Stepwise mutation of a nanobody against a Sulfobacillus excisionase-family protein

The target is an excisionase-family DNA binding domain protein from Sulfobacillus.

Target sequence: MDSYPVLLTAQEAADILRVSRWRVYDLISQNVIPVIRFGRQVRIPRDKLWDLIQAPSPANPVRSRDGG

Starting nanobody, numbered sequentially rather than by an antibody scheme: EVQLVESGGGLVQPGGSLRLSCAASGSTISSYDVAWYRQAPGKGRELVAGILSGGSIYYADSVKGRFTISRDNAKNTLYLQMNSLRPEDTAVYYCAFIDSSPRRGYLTWYWGQGTLVTVSS

In silico complex, binder last:
Amino acid sequence: MDSYPVLLTAQEAADILRVSRWRVYDLISQNVIPVIRFGRQVRIPRDKLWDLIQAPSPANPVRSRDGG
Amino acid sequence: EVQLVESGGGLVQPGGSLRLSCAASGSTISSYDVAWYRQAPGKGRELVAGILSGGSIYYADSVKGRFTISRDNAKNTLYLQMNSLRPEDTAVYYCAFIDSSPRRGYLTWYWGQGTLVTVSS
């Protein structure tokens, strides 16, 4: 069913969103994607990310154009 | 403990140049994804440029061709060369080191204190 763990790495989140890892870092820093913060630790809940992707909203999904 | 100290900010005229430095202690720069962020007044913190631990480099579209990120592993220091500065580049610039090890279910994110860059006549 769900091949991803409950808490995602940055690369796993990038794969789900179909963006670069750079874009994931940008979205986290701008508070666009849902994360849990404990001091310096940042956790990316898989299920909250899925809820964001499914929401009927013009605000997101994320688009990445940078190839670097 | 990882500590990051930025320097090199200041007041410059449009078209000018500045070089920012981020001196790291408590860990080795080559082990991290490393980046420069900036935060203009009233705005969120945005990614400007980054180097993954494997060497891949990223620039935001707004700075491509004008800014160059680099690192010196021997000095454990990250740099941002900023050329052709514009008033919209005015912000506090932050150095960030990110441990995104796949062994953990989380990122560890270290920030410096920031250095102010003001581009104004």
């Amino acid at each position: 069913m769900d091949s991803y763990p409950v808490l995602l790495t940055a690369q796993e989140a990038a794969d789900i969103l179909r963006v670069s890892r750079w874009r994931v870092y940008d979205l986290i820093s701008q508070n666009v994607i849902p994360v849990i913060r404990f001091g310096r630790q940042v956790r990316i809940p898989r299920d909250k990310l899925w809820d964001l992707i499914q929401a009927p909203s013009p605000a997101n999904p994320v688009r990445s154009r940078d190839g670097g | 403990e990882v500590q990051l100290v930025e320097s090199g900010g200041g007041l410059v005229q449009p078209g000018g140049s500045l070089r920012l430095s981020c001196a790291a202690s408590g860990s080795t720069i080559s082990s991290y994804d490393v980046a420069w962020y900036r935060q203009a007044p009233g705005k969120g913190r945005e990614l400007v440029a980054g180097i993954l631990s494997g060497g891949s480099i990223y620039y935001a579209d707004s700075v491509k061709g004008r800014f160059t990120i680099s690192r010196d592993n021997a000095k454990n220091t990250l740099y941002l060369q900023m050329n052709s500065l514009r008033p919209e580049d005015t912000a506090v610039y932050y150095c960030a080191f990110i441990d995104s090890s796949p062994r953990r279910g989380y990122l560890t994110w270290y920030w410096g204190q920031g250095t102010l860059v003001t581009v104004s006549s």

All structures and binding outcomes here are computed predictions, with no measurements behind them.

The first step is I51R, in CDR2 of the binder, where Ile51 only grazes the target's Trp22. With this mutation, binding would probably be about the same, and the starting sequence remains the working design. Arg51 makes the same marginal contact, which suggests that the position is too peripheral for its chemistry to matter much here.

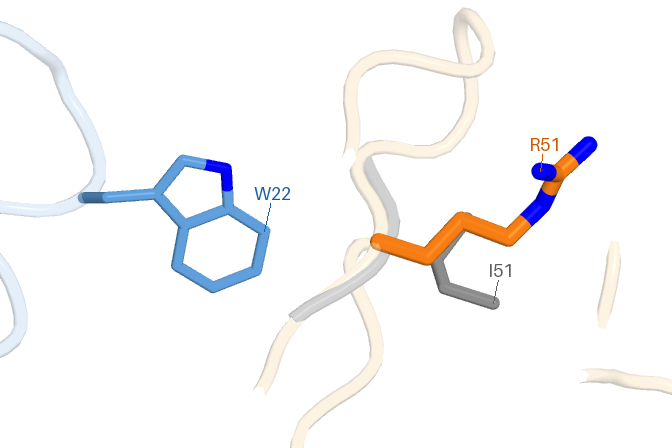
I51R beside target Trp22, with the old side chain in gray, the new one in orange and the target in blue. Here and below, any dashes link polar atoms that lie close in one sampled model; a bond that most other predictions lack is treated as absent in the text.

The next mutation is W109F, in CDR3. Trp109 packs against the target's Tyr25, Ile28 and Val42, and its backbone forms a hydrogen bond with the backbone of target Arg40. Of the working design and the variant, the better predicted binder is the variant, and W109F is carried forward. Phe109 keeps Ile28, Val42 and the backbone bond but no longer reaches Tyr25, while binder Leu107 loses its packing against Val42. Since contacts are only lost, they do not explain the gain. The smaller ring may fit more easily between the target's helix and strand.

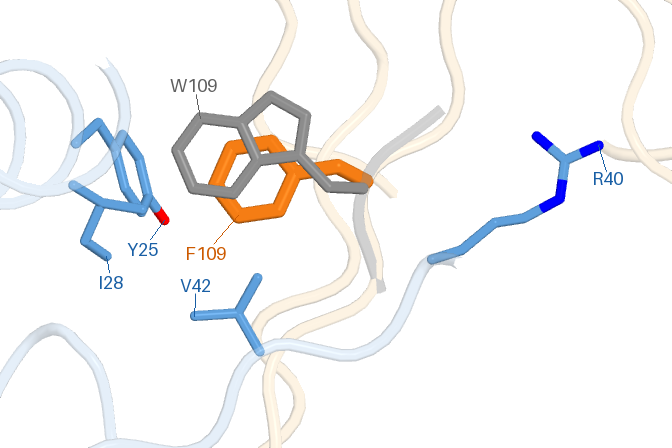
W109F with target Tyr25, Ile28, Arg40 and Val42.

L52M changes a CDR2 leucine that lies against Arg21 and Trp22 on a helix of the target. Compared with the working design, the variant is predicted to bind better, and Met52 is retained. It touches the same two residues. The unbranched, flexible methionine probably adapts more closely to the indole ring and the aliphatic stem of the arginine.

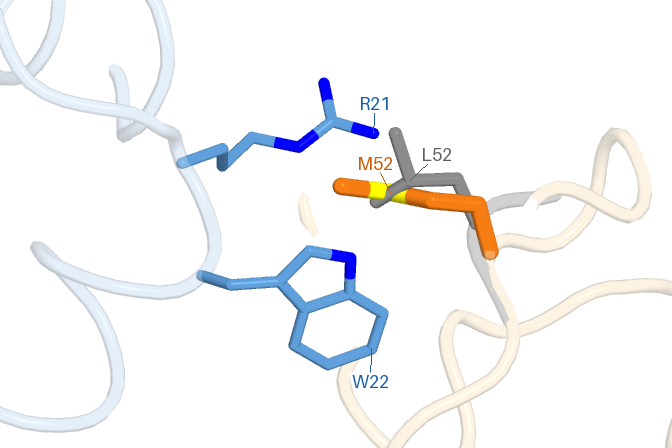
L52M with target Arg21 and Trp22.

The following step combines M52L, G105W, L107F and F109Y. Beforehand, Met52 rests on target Arg21 and Trp22, and Gly105 skims target Leu7, Leu8, Arg43 and Ile44. Leu107 packs against Ala10 and Tyr25, and Phe109 against Ile28 and Val42, with backbone bonds to Val42 and Arg40, respectively. Together, the mutations would probably compromise binding severely, and none is kept. Leu52 holds the same partners, Trp105 lies on target Leu7 and Arg43, and Phe107 additionally reaches Ile28, Val42 and Ile44. Tyr109 loses Ile28, and binder Leu47 loses a backbone hydrogen bond to target Asp26. Three enlarged side chains may crowd CDR3, and M52L undoes an earlier gain, but the loss cannot be assigned to any one mutation.

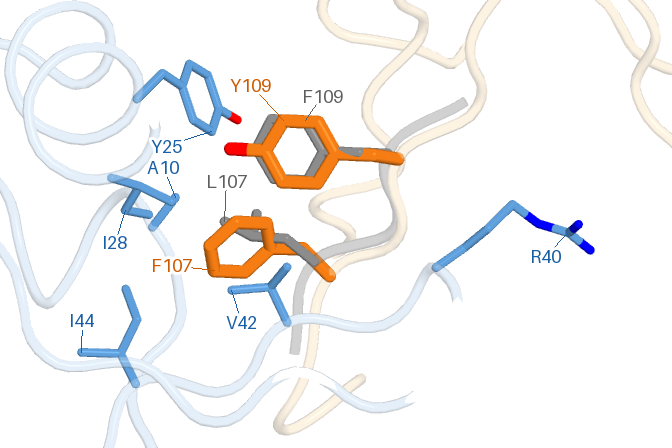
L107F and F109Y with target Ala10, Tyr25, Ile28, Arg40, Val42 and Ile44.

Y110Q replaces a CDR3 tyrosine that packs against Arg40 in a target loop. Between the two designs, the prediction favors the working design, which is left unchanged. Gln110 still touches Arg40. An aromatic ring offers arginine a broad face for stacking and cation–π interaction, and an amide is probably a poorer substitute.

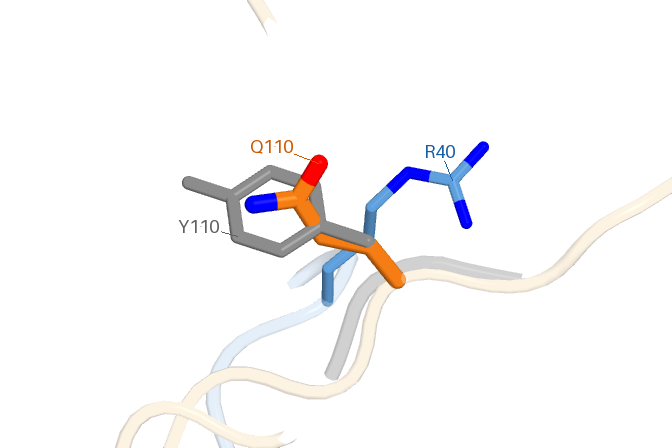
Y110Q with target Arg40.

F109S alters the binder phenylalanine that covers target Ile28 and Val42. Its binding is predicted to be worse than that of the working design, so Phe109 stays. Ser109 preserves the backbone bond to Arg40 but packs against neither hydrophobic residue, and binder Leu107 exchanges its contact with Ala10 for one with Val42. With phenylalanine preferred to both tryptophan and serine, this site appears to need a hydrophobic group of intermediate size.

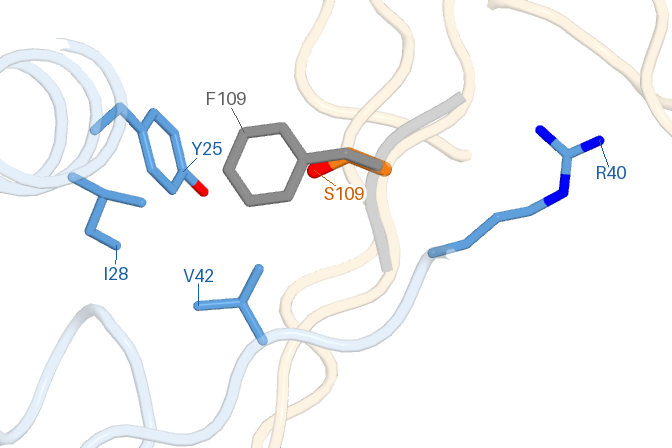
F109S with target Tyr25, Ile28, Arg40 and Val42.

G105L adds a side chain where CDR3 passes lightly over target Leu7, Leu8, Arg43 and Ile44. Binding would probably be little affected, and the mutation is not adopted. Leu105 packs against target Leu7. There is evidently room for it, but a hydrophobic contact at this edge seems to bring no net benefit.

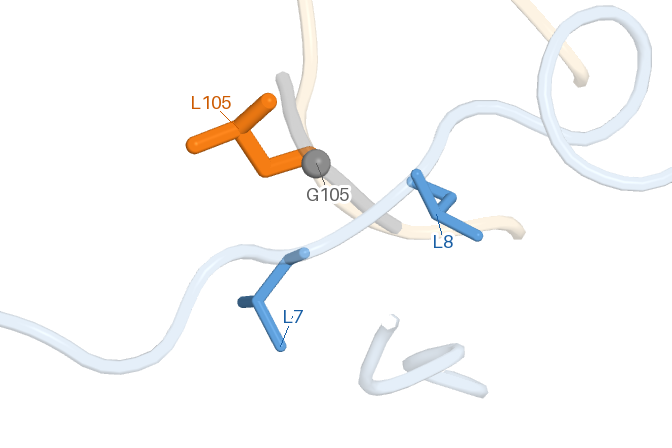
G105L with target Leu7 and Leu8.

D33P lies in CDR1. Asp33 forms a salt bridge with target Arg21 and both hydrogen bonds to and packs against target Tyr25. The working design is predicted to be the better binder by a wide margin and is retained. Pro33 loses all of these interactions and touches only Trp22. Proline cannot replace the carboxylate's charge or its hydrogen bond, which probably accounts for much of the loss, although it may also distort the binder's backbone.

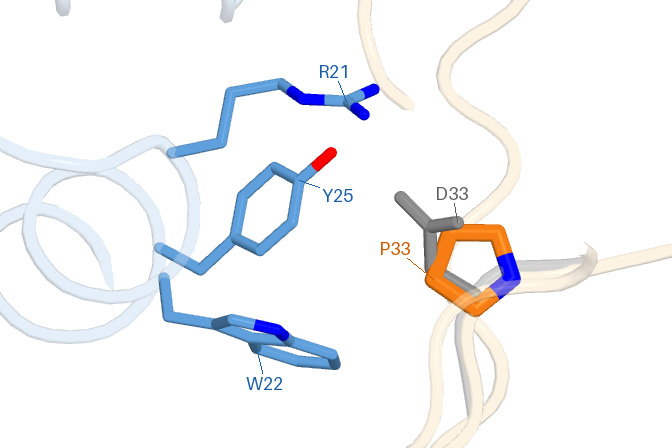
D33P with target Arg21, Trp22 and Tyr25.

G105D returns to the glycine that brushes the target around Leu7 and Arg43. Against the working design, the variant is computed to bind better, and Asp105 is carried forward. It packs against target Leu7, while binder Leu107 loses contact with Tyr25. No salt bridge to Arg43 appears, and leucine made the same Leu7 contact without benefit, so the contacts leave the gain unexplained. A short polar side chain may steady the loop while remaining comfortable in solvent.

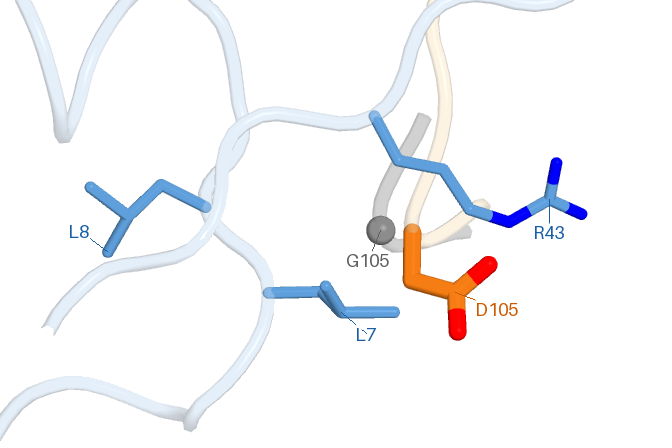
G105D with target Leu7, Leu8 and Arg43.

Y106L changes the adjacent CDR3 residue, a tyrosine lying across Gln41 and Arg43 on the target's strand. This mutation would probably weaken binding, and it is discarded. Leu106 retains only Arg43. Elsewhere in the binder, Asp105 loses target Leu7 and Leu107 gains target Val42. A branched aliphatic group probably covers these two long side chains less well than a flat ring.

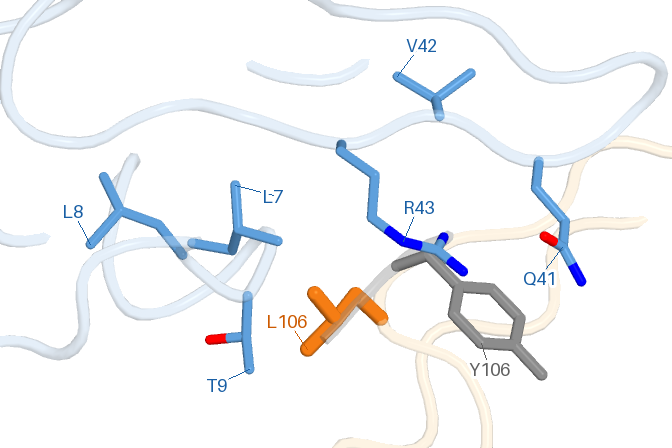
Y106L with target Leu7, Gln41, Val42 and Arg43.

I98Y enlarges a CDR3 isoleucine that packs against target Tyr25. The working design is expected to bind far better than this variant, so Ile98 remains. Tyr98 touches both Trp22 and Tyr25, and other contacts appear: binder Asp33 with Trp22, Leu107 with Ile44, and a salt bridge from Asp105 to Arg43. However, the binder's framework loses the packing of Tyr37 against target Ser29 and the backbone hydrogen bonds of Arg45 to Ser29 and Leu47 to Asp26. The larger ring probably levers the target helix away from the framework, at a cost that the new contacts do not repay.

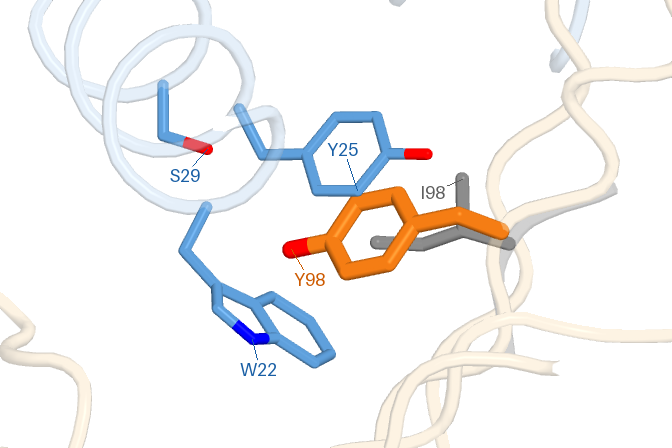
I98Y with target Trp22, Tyr25 and Ser29.

Y58F, I98S, S100N and L107F are introduced together. In the working design, Tyr58 of CDR2 packs against target Trp22, Ile98 packs against Tyr25, Ser100 hydrogen bonds to Tyr25, and Leu107 contacts Ala10 and pairs its backbone with Val42. The variant's predicted binding is far worse, and all four mutations are dropped. Its placement on the target is too uncertain for new contacts to be described. Changing two partners of Tyr25 at once may be harmful, and L107F also occurred in the earlier unfavorable combination, but neither explanation is tested in isolation.

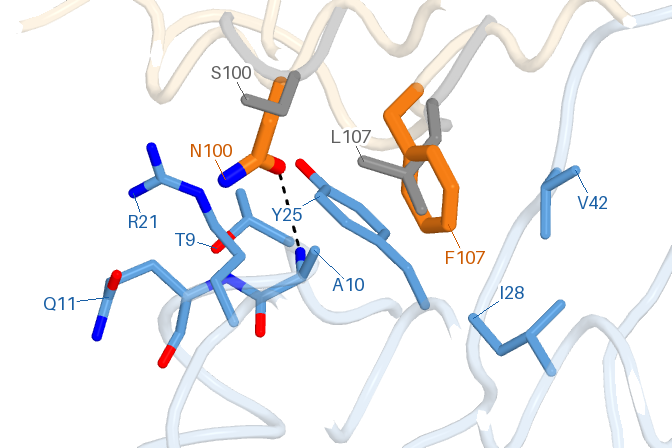
L107F and S100N with target Ala10, Arg21, Tyr25, Ile28 and Val42.

Y106F removes the hydroxyl from the binder ring that spans target Gln41 and Arg43. Binding would probably be essentially unchanged, and the working design keeps Tyr106. Phe106 packs against both residues, suggesting that the ring does the work and the hydroxyl is dispensable.

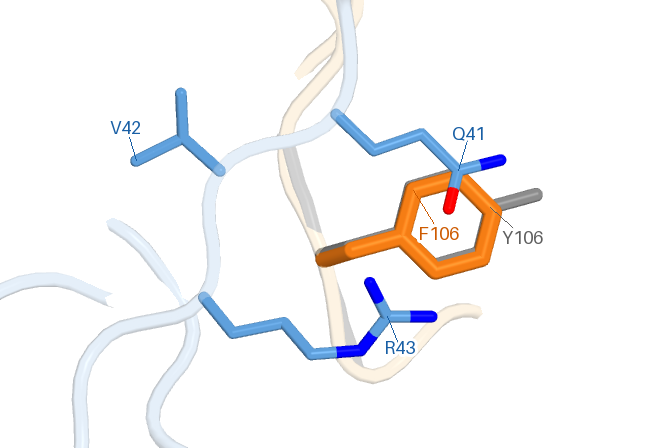
Y106F with target Gln41, Val42 and Arg43.

Y106M puts a flexible chain in place of the same ring over Gln41 and Arg43. Of the two designs, the working design is the better predicted binder, and it stands. Met106 reaches both target residues, and binder Leu107 regains Tyr25. Merely touching the same partners thus seems insufficient. Taken together, the leucine, phenylalanine and methionine variants point to a preference for an aromatic face, perhaps for stacking with Arg43.

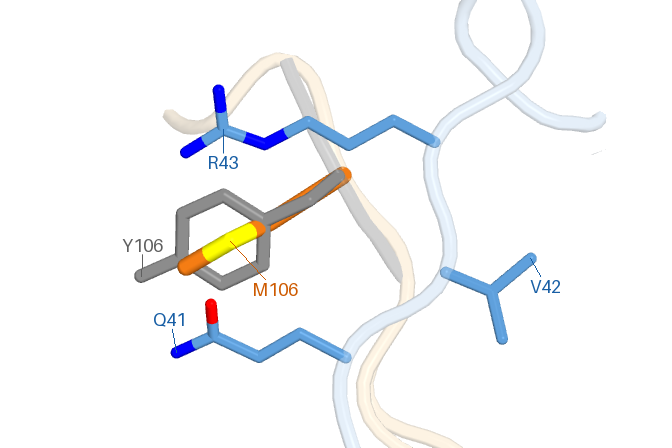
Y106M with target Gln41, Val42 and Arg43.

Y58D replaces the CDR2 tyrosine that lies against target Trp22. In the comparison, its predicted binding is worse, and Tyr58 is kept. Asp58 still touches Trp22, while binder Phe109 loses contact with target Ile28. A small charged group is probably a poor partner for the indole surface, and the distant change suggests a small shift of the whole binder.

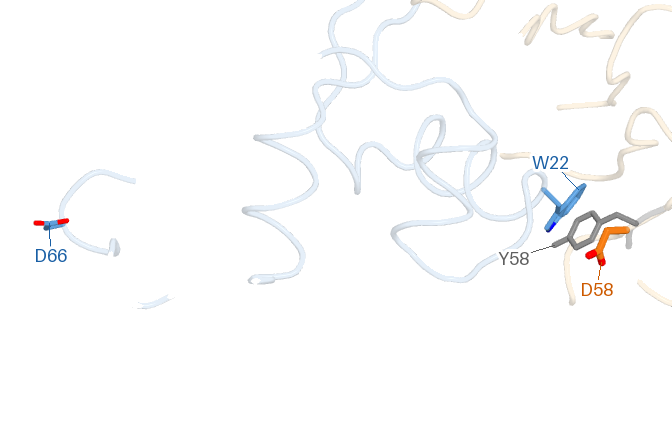
Y58D with target Trp22 and Asp66.

L107E introduces a charge at the CDR3 leucine that packs against target Ala10 and forms a backbone hydrogen bond with Val42. Binding would probably suffer, and the mutation is not retained. Glu107 keeps both interactions and adds a hydrogen bond to the backbone of Ala10, but binder Ser100 loses its bond to Tyr25. The new bond probably does not offset the cost of placing a carboxylate in largely hydrophobic surroundings.

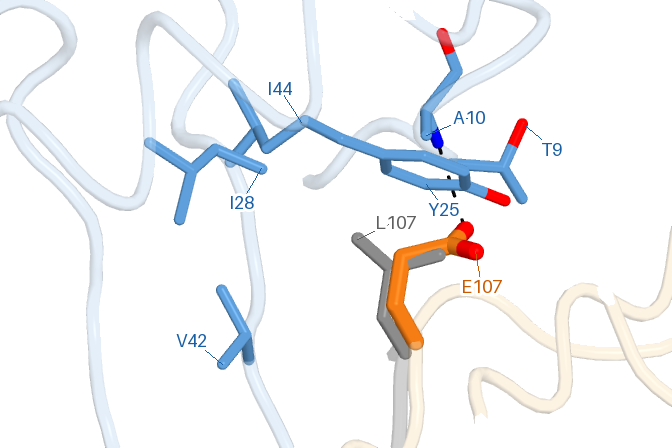
L107E with target Ala10, Tyr25, Ile28, Val42 and Ile44.

D105N neutralizes the binder aspartate that rests against target Leu7. Neither design is predicted to bind clearly better than the other, so Asp105 stays. Asn105 makes the same contact. The earlier gain at this position therefore seems to depend more on a short polar side chain than on negative charge.

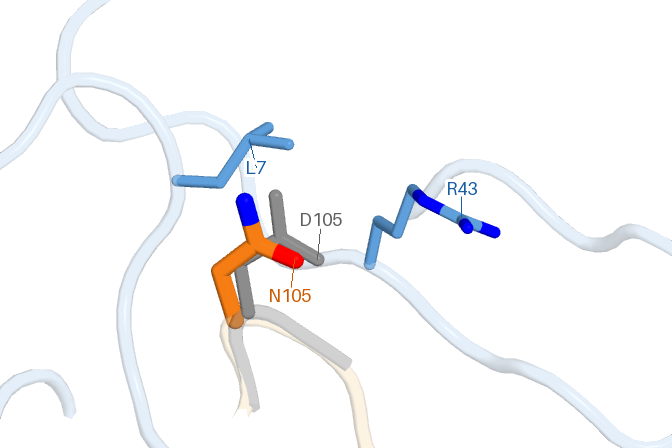
D105N with target Leu7 and Arg43.

The next step combines S56N in CDR2 with S100D, S101D and R104L in CDR3. Ser56 and Ser101 have no persistent contact with the target, Ser100 hydrogen bonds to target Tyr25, and Arg104 only grazes target Thr9. The variant is predicted to bind better and becomes the working design, with all four mutations. Asn56 gains a hydrogen bond to Trp22. Asp100 keeps the bond to Tyr25, packs against that ring and adds a salt bridge with Arg21. Asp101 still lacks a steady partner, Leu104 remains marginal, and binder Leu107 recovers its contact with Tyr25. The new polar interactions are plausible contributors, as is a more negative binder facing an arginine-rich surface, but the individual effects are not separated.

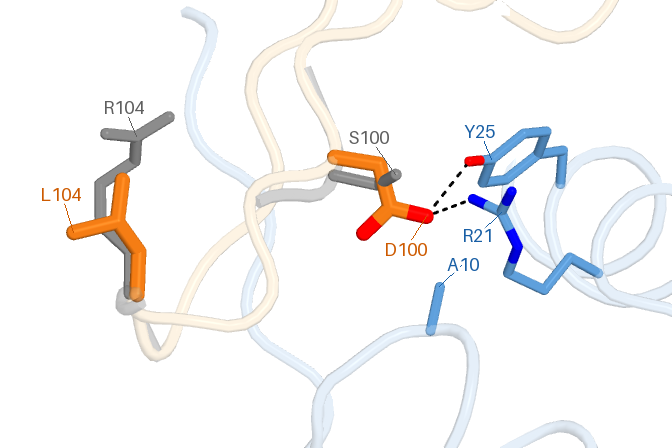
S100D and R104L with target Ala10, Arg21 and Tyr25.

D105K reverses the charge of the binder residue lying against target Leu7. This mutation would probably impair binding, and Asp105 is retained. Lys105 packs against target Leu7 and Thr9 and forms a salt bridge with Glu12, and binder Tyr106 gains a hydrogen bond to Gln41. These added contacts do not account for the outcome. A long cationic side chain may be costly to immobilize, or unfavorable near target Arg43.

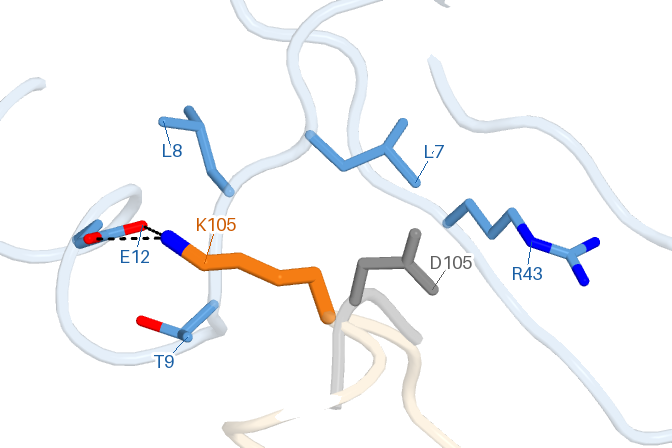
D105K with target Leu7, Thr9, Glu12 and Arg43.

The best design overall carries L52M, S56N, S100D, S101D, R104L, G105D and W109F. It is predicted to bind far better than the starting nanobody, and its interface is modelled with confidence.

Final sequence: EVQLVESGGGLVQPGGSLRLSCAASGSTISSYDVAWYRQAPGKGRELVAGIMSGGNIYYADSVKGRFTISRDNAKNTLYLQMNSLRPEDTAVYYCAFIDDDPRLDYLTFYWGQGTLVTVSS

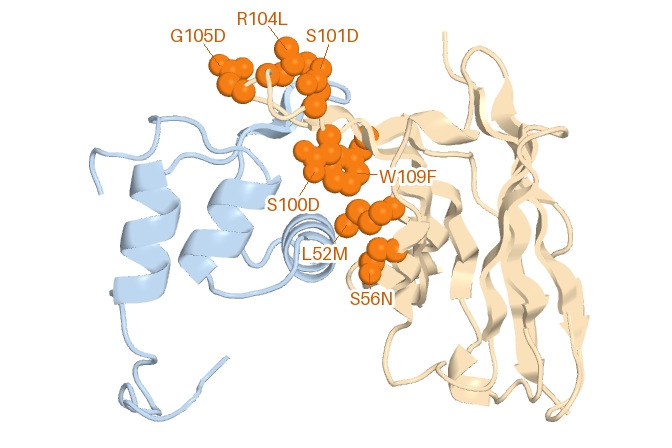
The final complex, with the target in pale blue, the binder in pale orange and the side chains that differ from the start as orange spheres.

The predictions favor a binder that engages both the target helix from Arg21 to Ser29 and the segment from Arg40 to Arg43. On the helix, target Arg21 and Tyr25 are met by carboxylates at binder position 33 and, with less direct support, position 100. Target Trp22 is best served by methionine at 52 and tyrosine at 58, with Asn56 adding a hydrogen bond. A compact hydrophobic residue at 98 packs against Tyr25 and appears to let framework Tyr37, Arg45 and Leu47 stay in contact with target Asp26 and Ser29.

Along the strand, binder positions 107 and 109 make backbone hydrogen bonds to target Val42 and Arg40. The predictions favor leucine at 107, phenylalanine at 109 over Ile28 and Val42, aromatic rings at 106 and 110 against the arginines, and aspartate or asparagine at 105. They disfavor proline at 33, aspartate at 58, tyrosine at 98, lysine at 105, glutamate at 107, loss of the rings at 106, 109 or 110, and the combination that enlarges several CDR3 residues at once. Additional contacts alone are a poor guide, particularly when they come at the expense of the framework's hold on the helix.